# A minibinder against a DUF4276 family protein

The surface covered by the binder lay across helices and adjoining loops of a DUF4276 family protein from Bacteroidota, where acidic side chains bordered nonpolar ones. All structures were modeled, and every effect on binding is a computed estimate that has not been tested experimentally.

Target sequence: MITLHVFTEEPSAKNVFEAILPRILPDNVQFRIYPHQGKQDLEKALSKTIPQISKLPGAKILITRDQDDSDCLDLKKKIDNILKGNCECEYFIRIVCRELESWFLGDLNAVSMAYPRLKPEHYQTKANFKNVDKITSPNQLLLKIIPEYKNRNTLPKLEASERIAPYLDLEINNSTSFIHTLEAIKKLTQINQ

Starting binder, 63 residues: MRKLTRRERQAYYTFRRYYDRYYKRDPKEFDKYFGKIKNEKDFLKFYKKNGPRGFYRKLRRFR

This is the structural model for those sequences.
């Protein structure tokens, strides 16, 4: 029996994995999501919590971390250097480019199901929406395009993630980091086609 | 027929995107595998028969 342990940097990512994992995992694969209070809190888990969890029978580990302003390869190597020799089970490290909200920008049809006043066709053909992982502040762009939030200064990240995530398409998304994260989940849990 | 719950509506939306993507490739195989699902009533019957995890398992296995 496999248990997939997912470590996330923030609580809004937990909402995403709670919505998508039941849709992708076999019935005999269990999961648990460990949200954290930012990158420093997650880094403590890499050295303290993850080694203990990696010893559990059937454990598989997915570590997700926002890229923010870092280089993806450097960040992944930093995390891998902490885990190698300390993590006894199979693990993958997925860098979320640039923030979790890139995953939502990658599927504006899903966003429009949660926020019906947004018209995906107004944005989907624009060049920056074809490569959403390059968008510097995805949370600010998402706030800007959702008409229901026009009077807000900050994105309500927990509400947005909870409303949008259930509608995300698991095959087509313009965020490469999302697709690679799904591929890592499938590899860790050995899902056949 | 009653209105779909939030979870049922989300599942129906997922099914509709899947139908739009795959139906034309082989309509006979699609209909044999899922049944003929023409509306929300047909979908709800199929969804309840399979349950939430059973529904998503059938989507994964069809590909």
């Amino acid at each position: 029996m496999i248990t997939l342990h997912v470590f996330t940097e923030e609580p809004s990512a937990k909402n995403v994995f709670e919505a998508i994992l039941p849709r992708i995992l076999p019935d005999n694969v269990q999961f648990r999501i460990y949200p954290h209070q930012g990158k420093q809190d997650l880094e403590k888990a890499l050295s303290k919590t993850i080694p203990q969890i990696s010893k559990l029978p059937g454990a598989k580990i997915l570590i997700t971390r926002d890229q923010d302003d870092s280089d993806c390869l450097d960040l992944k190597k930093k995390i891998d250097n902490i885990l190698k020799g300390n993590c006894e089970c199979e693990y993958f490290i997925r860098i979320v480019c640039r923030e979790l909200e890139s995953w939502f920008l990658g599927d504006l049809n899903a966003v429009s199901m949660a926020y019906p006043r947004l018209k995906p066709e107004h944005y989907q053909t624009k060049a920056n929406f074809k490569n959403v992982d390059k968008i510097t502040s995805p949370n600010q762009l998402l706030l800007k395009i959702i008409p229901e939030y026009k009077n807000r200064n900050t994105l309500p990240k927990l509400e947005a993630s909870e409303r949008i995530a259930p509608y995300l398409d698991l095959e087509i998304n313009n965020s490469t980091s999302f697709i690679h994260t799904l591929e890592a989940i499938k590899k860790l849990t050995q899902i056949n086609q | 027929m009653r209105k779909l719950t939030r979870r049922e509506r989300q599942a129906y939306y997922t099914f509709r995107r899947y139908y739009d993507r795959y139906y034309k490739r082989d309509p006979k195989e699609f209909d044999k595998y899922f049944g003929k699902i023409k509306n929300e009533k047909d979908f709800l019957k199929f969804y309840k028969k399979n349950g939430p995890r059973g529904f998503y398992r059938k989507l994964r296995r069809f590909r």

On the binder's first helix, Q10 and Y13 rested against the target's P166, Y167 and M113, while R17, R21 and Y22 faced the acidic D107, D169 and E171. The binder's fourth helix followed the target from R23 to D27, and its terminal R63 reached E171. Each round altered the parent sequence, meaning the best design up to that point. All changes were in the binder.

## Round 1: R17V

R17V, in the first helix, ranked far lower than the starting design. The arginine had formed salt bridges with the target's D107 and D169, whereas the variant could not be placed reliably on the target. A short, nonpolar valine was probably a poor neighbor for these acids.

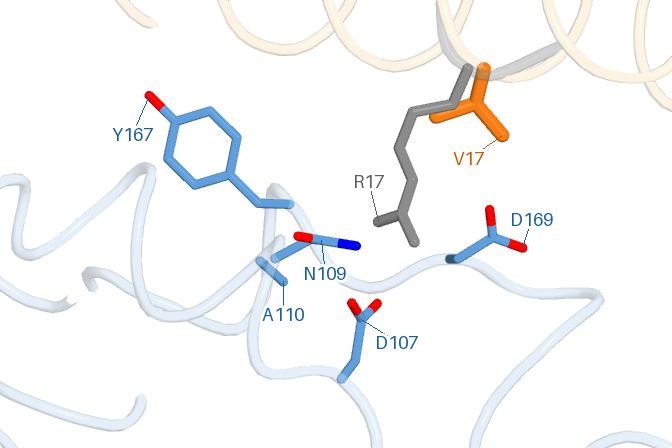
R17V overlaid on the parent's pose near the target's D107 and D169, with the old side chain gray, the new one orange and target residues blue. These views use one predicted model apiece and draw its polar contacts as dashes; the text counts only contacts that most of the models share.

## Round 2: Y56L

The calculation strongly disfavored Y56L, in the fourth helix. Tyrosine had lain against the target's R23, and with leucine no dependable binding arrangement emerged. An aromatic ring offers a broad face for an arginine to rest on, which branched leucine may have been unable to replace.

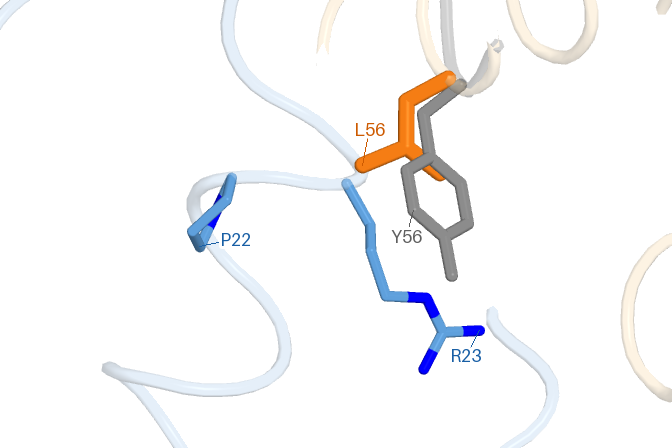
Y56L overlaid on the parent's pose beside the target's P22 and R23.

## Round 3: T14Q

T14Q ranked higher and became the parent sequence. Threonine in the first helix had only grazed the target's R23 and P166. The longer glutamine packed against R23 and hydrogen-bonded to the backbone of P166, Y167 and L168, so its reach probably filled an underused space. The binder's R17 also gained a hydrogen bond to the Y167 backbone, although Y13 lost one to the target's N109 backbone.

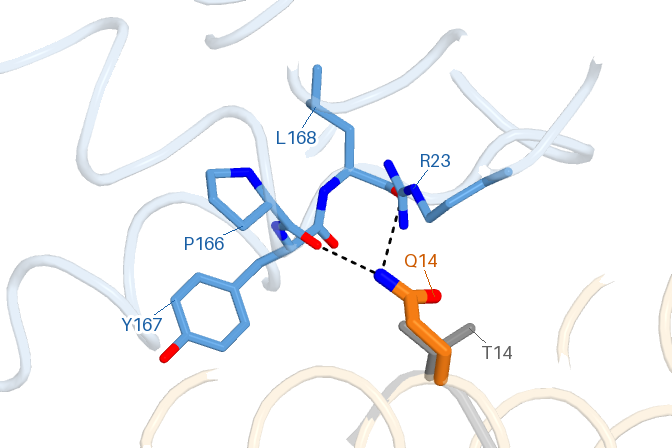
T14Q with the target's R23, P166, Y167 and L168.

## Round 4: Y13V and P52R

Together, Y13V and P52R ranked far below the parent sequence. Valine still touched the target's M113 and Y167, as tyrosine had. In the fourth helix, arginine brushed the target's A19 and P22, where proline had made no lasting contact. The smaller surface of valine was a plausible cause, but the pairing left this unresolved.

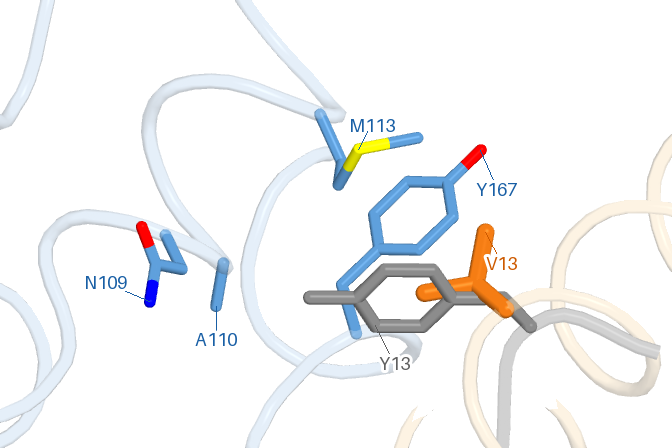
Y13V near the target's M113 and Y167.

## Round 5: R17N

R17N left the ranking about level, and the parent sequence was kept. Asparagine only skimmed the target's D169, giving up arginine's salt bridges to D107 and D169 and its hydrogen bond to the Y167 backbone. Those bonds therefore seemed dispensable in this parent. Set beside valine in round 1, the result suggested that polarity mattered more here than charge.

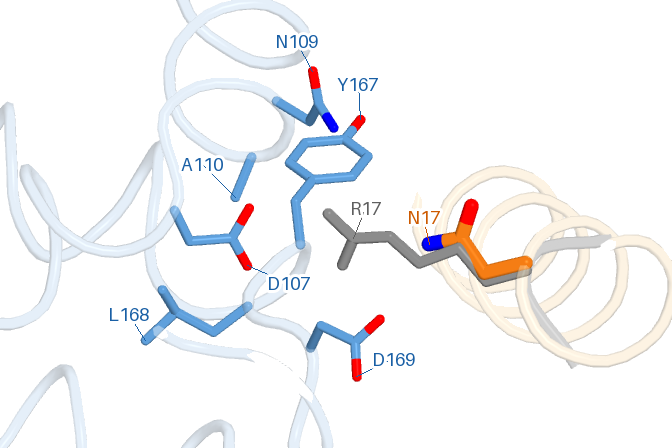
R17N among the target's D107, Y167 and D169.

## Round 6: R17Y

With R17Y, the design ranked much lower. Where arginine had paired with the target's D107 and D169, tyrosine left the model without a settled complex. Despite its hydroxyl, tyrosine is mostly a bulky nonpolar ring. Across the variants at this position, the acidic patch appeared to accept arginine or a small amide more readily than a hydrophobic group.

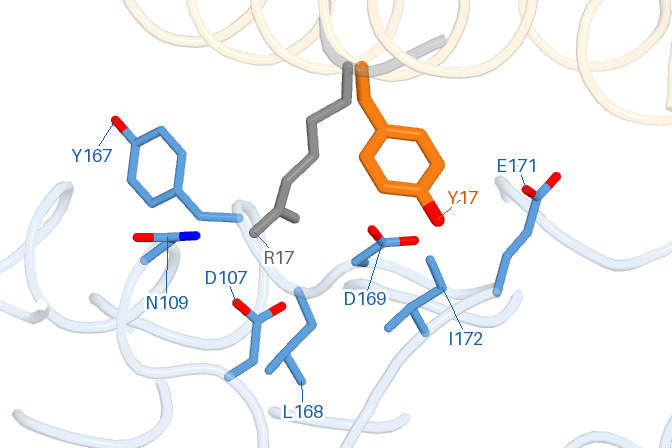
R17Y overlaid on the parent's pose near the target's D107, Y167 and D169.

## Round 7: Q14V, R57Q and R63D

The combination of Q14V, R57Q and R63D was heavily disfavored, and its placement on the target was uncertain. Valine could not form glutamine's side-chain hydrogen bonds to the target backbone, and R57Q removed a salt bridge to the target's D27. R63D put an acid where arginine had lightly touched the target's E171, inviting repulsion. Any of the three could have contributed.

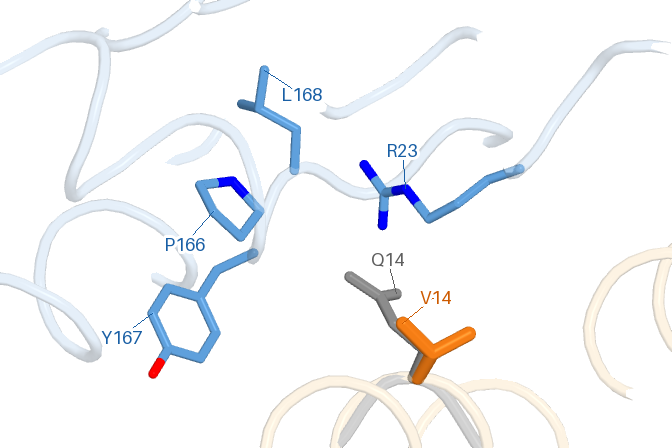
Q14V overlaid on the parent's pose with the target's R23 and P166 to L168.

## Round 8: Y13I

Y13I on its own ranked far lower. Tyrosine had packed against the target's M113 and Y167, but the isoleucine variant had no convincing position on the target. Hydrophobicity alone was apparently insufficient, and the site probably needed the reach and flat face of the ring. This also made Y13V the likelier cause of the drop in round 4.

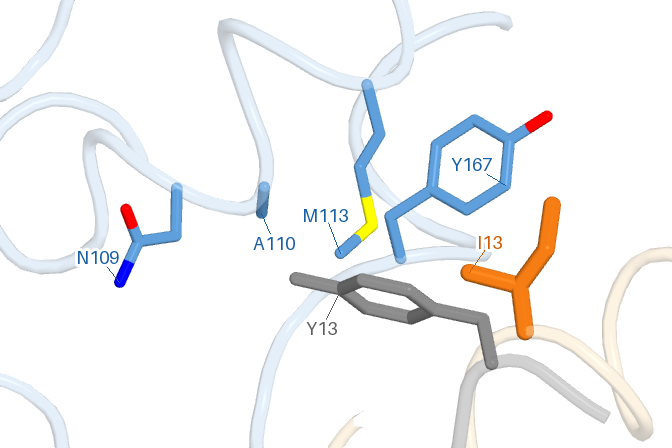
Y13I beside the target's M113 and Y167.

## Round 9: Q10G

Q10G was disfavored by the calculation. Glutamine in the first helix had covered the target's P166 and Y167, which glycine hardly reached. The binder's R6 picked up a salt bridge to the target's E162, but R17 lost its bonds to D107 and Y167, and R21 left I172. Reduced packing and glycine's tendency to loosen helices were both possible explanations.

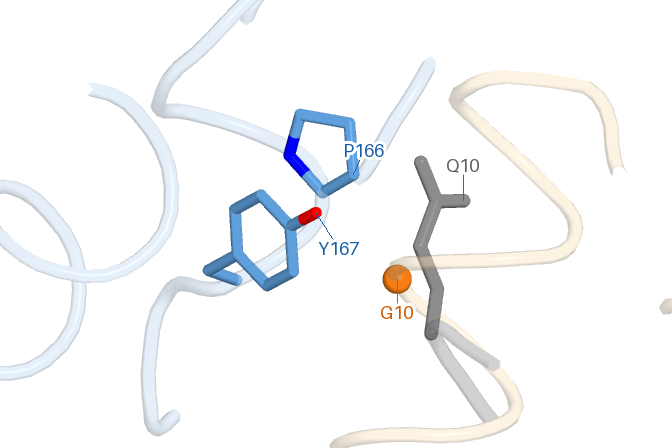
Q10G opposite the target's P166 and Y167.

## Round 10: Q14L and P52E

The calculation favored Q14L with P52E, and the pair entered the parent sequence. Leucine traded glutamine's hydrogen bonds to the target backbone for packing on Y167, while staying against R23. Neither proline nor glutamate at binder position 52 held a contact. The gain came even though the binder's R17 lost its bonds to D107 and Y167. Nonpolar packing may have outweighed those losses, but this round did not separate the two changes.

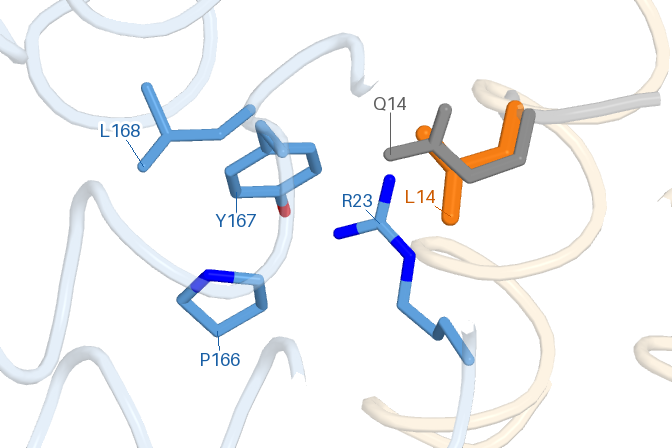
Q14L between the target's R23 and Y167.

## Round 11: L14Q

L14Q, with E52 retained, ranked lower. Glutamine hydrogen-bonded to the target's R23 and to the backbone from P166 to L168, and the binder's R17 recovered its lost bonds. Even so, this isolated comparison favored leucine. Polar groups must shed water to bond at an interface, which may have made leucine's packing against R23 and Y167 the better trade.

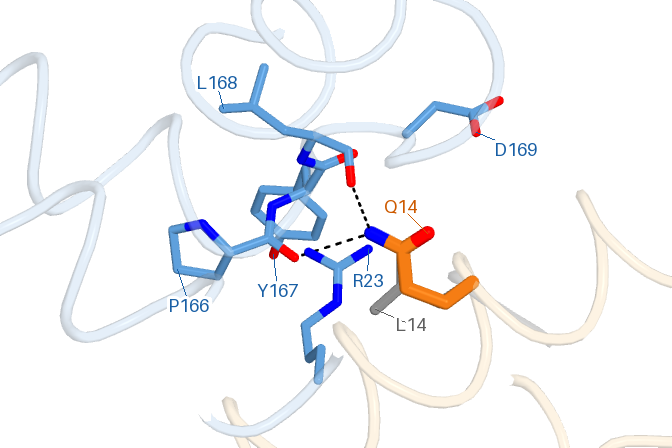
L14Q with the target's R23, P166, Y167 and L168.

## Round 12: Q10G, Y13V and L14Q

Making Q10G, Y13V and L14Q at once lowered the ranking. Glycine scarcely met the target's P166 and Y167, valine remained on M113 and Y167, and glutamine replaced leucine's packing on Y167 with hydrogen bonds nearby. The binder's R6, R7 and R9 found new contacts, while R21 left the target's I172 and Y22 left E171. The contacts did not explain why the drop was milder than in round 4, which also included Y13V.

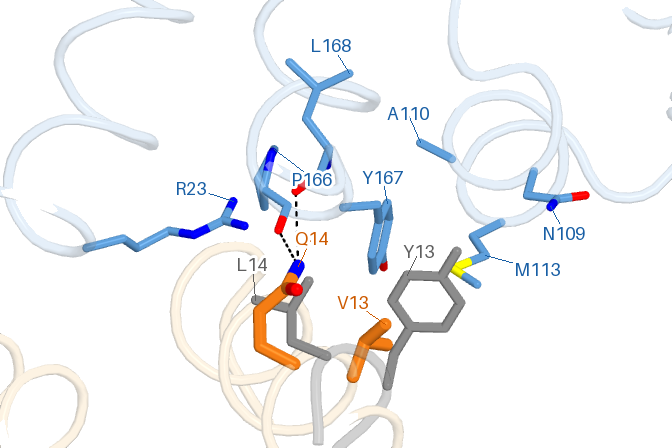
L14Q and Y13V near the target's R23, M113, P166 and Y167.

## Round 13: R53D

R53D, in the fourth helix, ranked below the parent sequence. Arginine had packed against the target's D27 and formed a salt bridge with it, whereas aspartate kept no stable contact. Reversing the charge beside an acid probably replaced attraction with repulsion. The binder's Y22 also lost its packing on the target's E171.

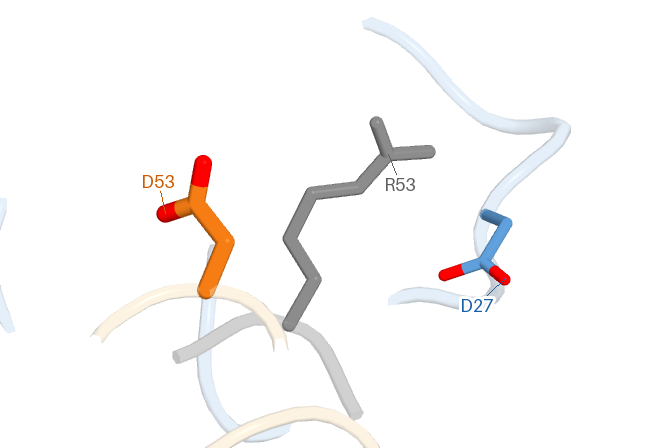
R53D near the target's D27.

## Round 14: R53K and R60Y

R53K with R60Y was neither favored nor disfavored to any clear degree, so neither was carried forward. Lysine preserved the salt bridge to the target's D27, consistent with a preference for positive charge there. Arginine at position 60 had packed on I24 and hydrogen-bonded to the L25 backbone; tyrosine instead lay against R23, I24 and L170. This broader packing may have offset the lost bond and the binder's L14 slipping off R23.

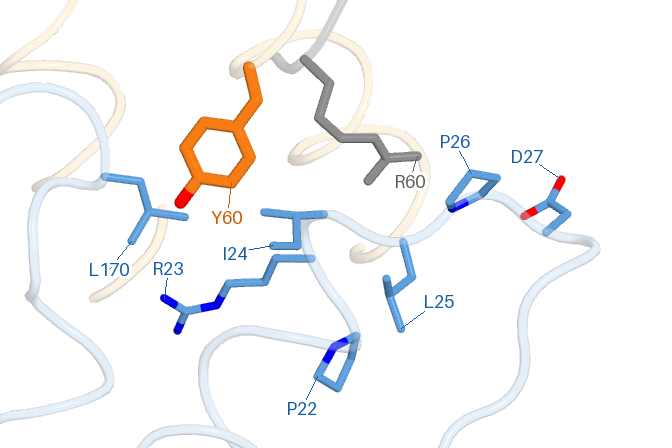
R60Y beside the target's R23, I24, L25 and L170.

## Round 15: Y18R

Y18R ranked much lower. Tyrosine in the first helix had made only glancing contact with the target's E171, and arginine yielded no reliable complex despite its complementary charge. So light a contact did not account for the loss. The ring may have supported the binder's own fold, or another positive charge may have crowded its R17 and R21.

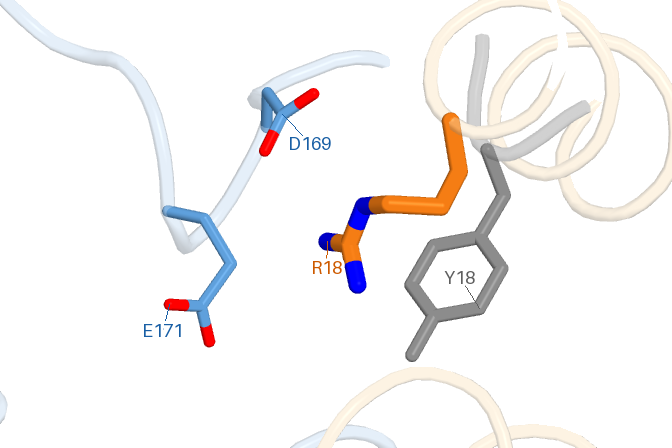
Y18R near the target's D169 and E171.

## Round 16: R6L, R9K and E52R

R6L, R9K and E52R together ranked higher, giving a new parent sequence. None of the old residues had held a contact. In the first helix, L6 now grazed the target's Y167, and K9 grazed M113 and Y167, while R52 stayed clear. The binder's Y56 gained packing on P22, and R60 added packing on L25 and a hydrogen bond to the P22 backbone. The fourth helix may have seated better, though no single change could be credited.

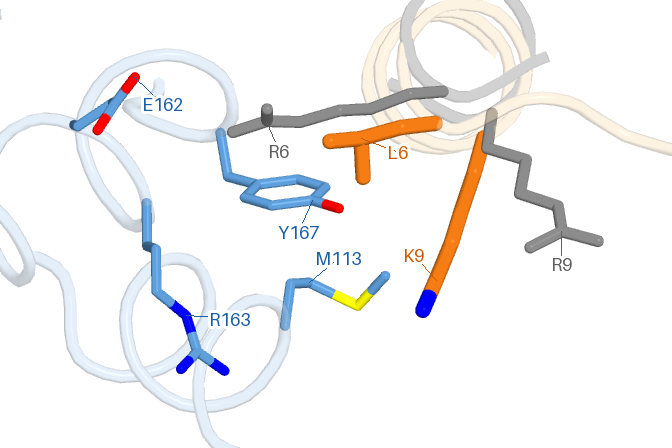
R9K and R6L near the target's M113, R163 and Y167.

## Round 17: Q10G, Y13V and R63A

The calculation strongly disfavored the set of Q10G, Y13V and R63A, and found no trustworthy placement for it. The first two shrank side chains that had covered the target's P166, Y167 and M113. Alanine removed the terminal salt bridge to E171, along with a like-charge approach to the target's K186. Earlier results pointed to the first-helix changes, leaving the role of R63 unclear.

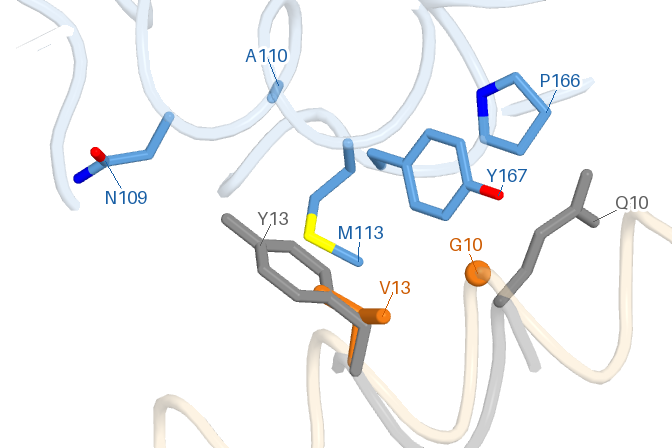
Y13V and Q10G with the target's M113, P166 and Y167.

## Round 18: Y13V, L14Q and R25K

Y13V, L14Q and R25K left the design ranked far lower. Valine stayed against the target's M113 and Y167, and glutamine again exchanged leucine's packing on Y167 for hydrogen bonds. Neither residue at binder position 25 engaged the target. The binder's R17 regained contacts, but Y56 came off P22. As in round 11, added polar bonds did not bring a higher rank, and the missing ring at position 13 probably deepened the loss.

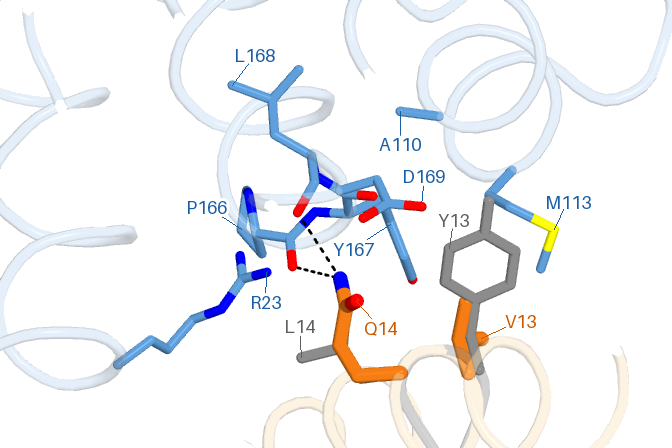
L14Q and Y13V near the target's R23, M113 and P166 to L168.

## The resulting design and the target's preferences

The best design came from round 16 and differed from the start by R6L, R9K, T14L and P52R. It ranked far higher than the starting binder, with a confidently predicted interface.

Final sequence: MRKLTLREKQAYYLFRRYYDRYYKRDPKEFDKYFGKIKNEKDFLKFYKKNGRRGFYRKLRRFR

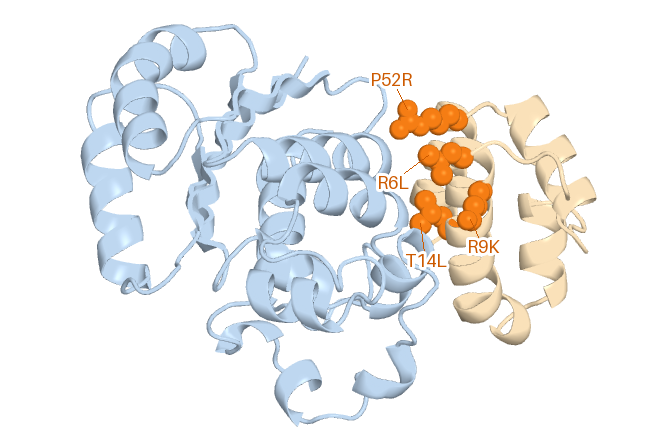
The whole final complex, with the target pale blue, the binder pale orange and side chains that differ from the start as orange spheres.

The predictions favored close packing around the target's Y167. Binder position 13 did best as tyrosine against M113 and Y167, position 14 as leucine between R23 and Y167, and position 10 as glutamine against P166 and Y167. On the fourth helix, tyrosine was preferred to leucine at position 56, beside the target's P22 and R23.

Around that packing, the favored designs met the target's acids with basic or polar groups. The binder's R53, R57 and R60 paired with D27, R17 and R21 with D169, and R21 and R63 with E171, which also took hydrogen bonds from Y18 and Y22. R21, Y22, R57 and R63 were never varied alone, so their individual value remained uncertain. Asparagine was tolerated at position 17, as was lysine at 53 together with tyrosine at 60.

The calculations argued against replacing the tyrosines at 13 and 56 with branched aliphatic residues, and against glycine at 10, valine or tyrosine at 17, arginine at 18 and an acid at 53. At position 14, they favored a well-fitted nonpolar side chain over additional hydrogen bonds.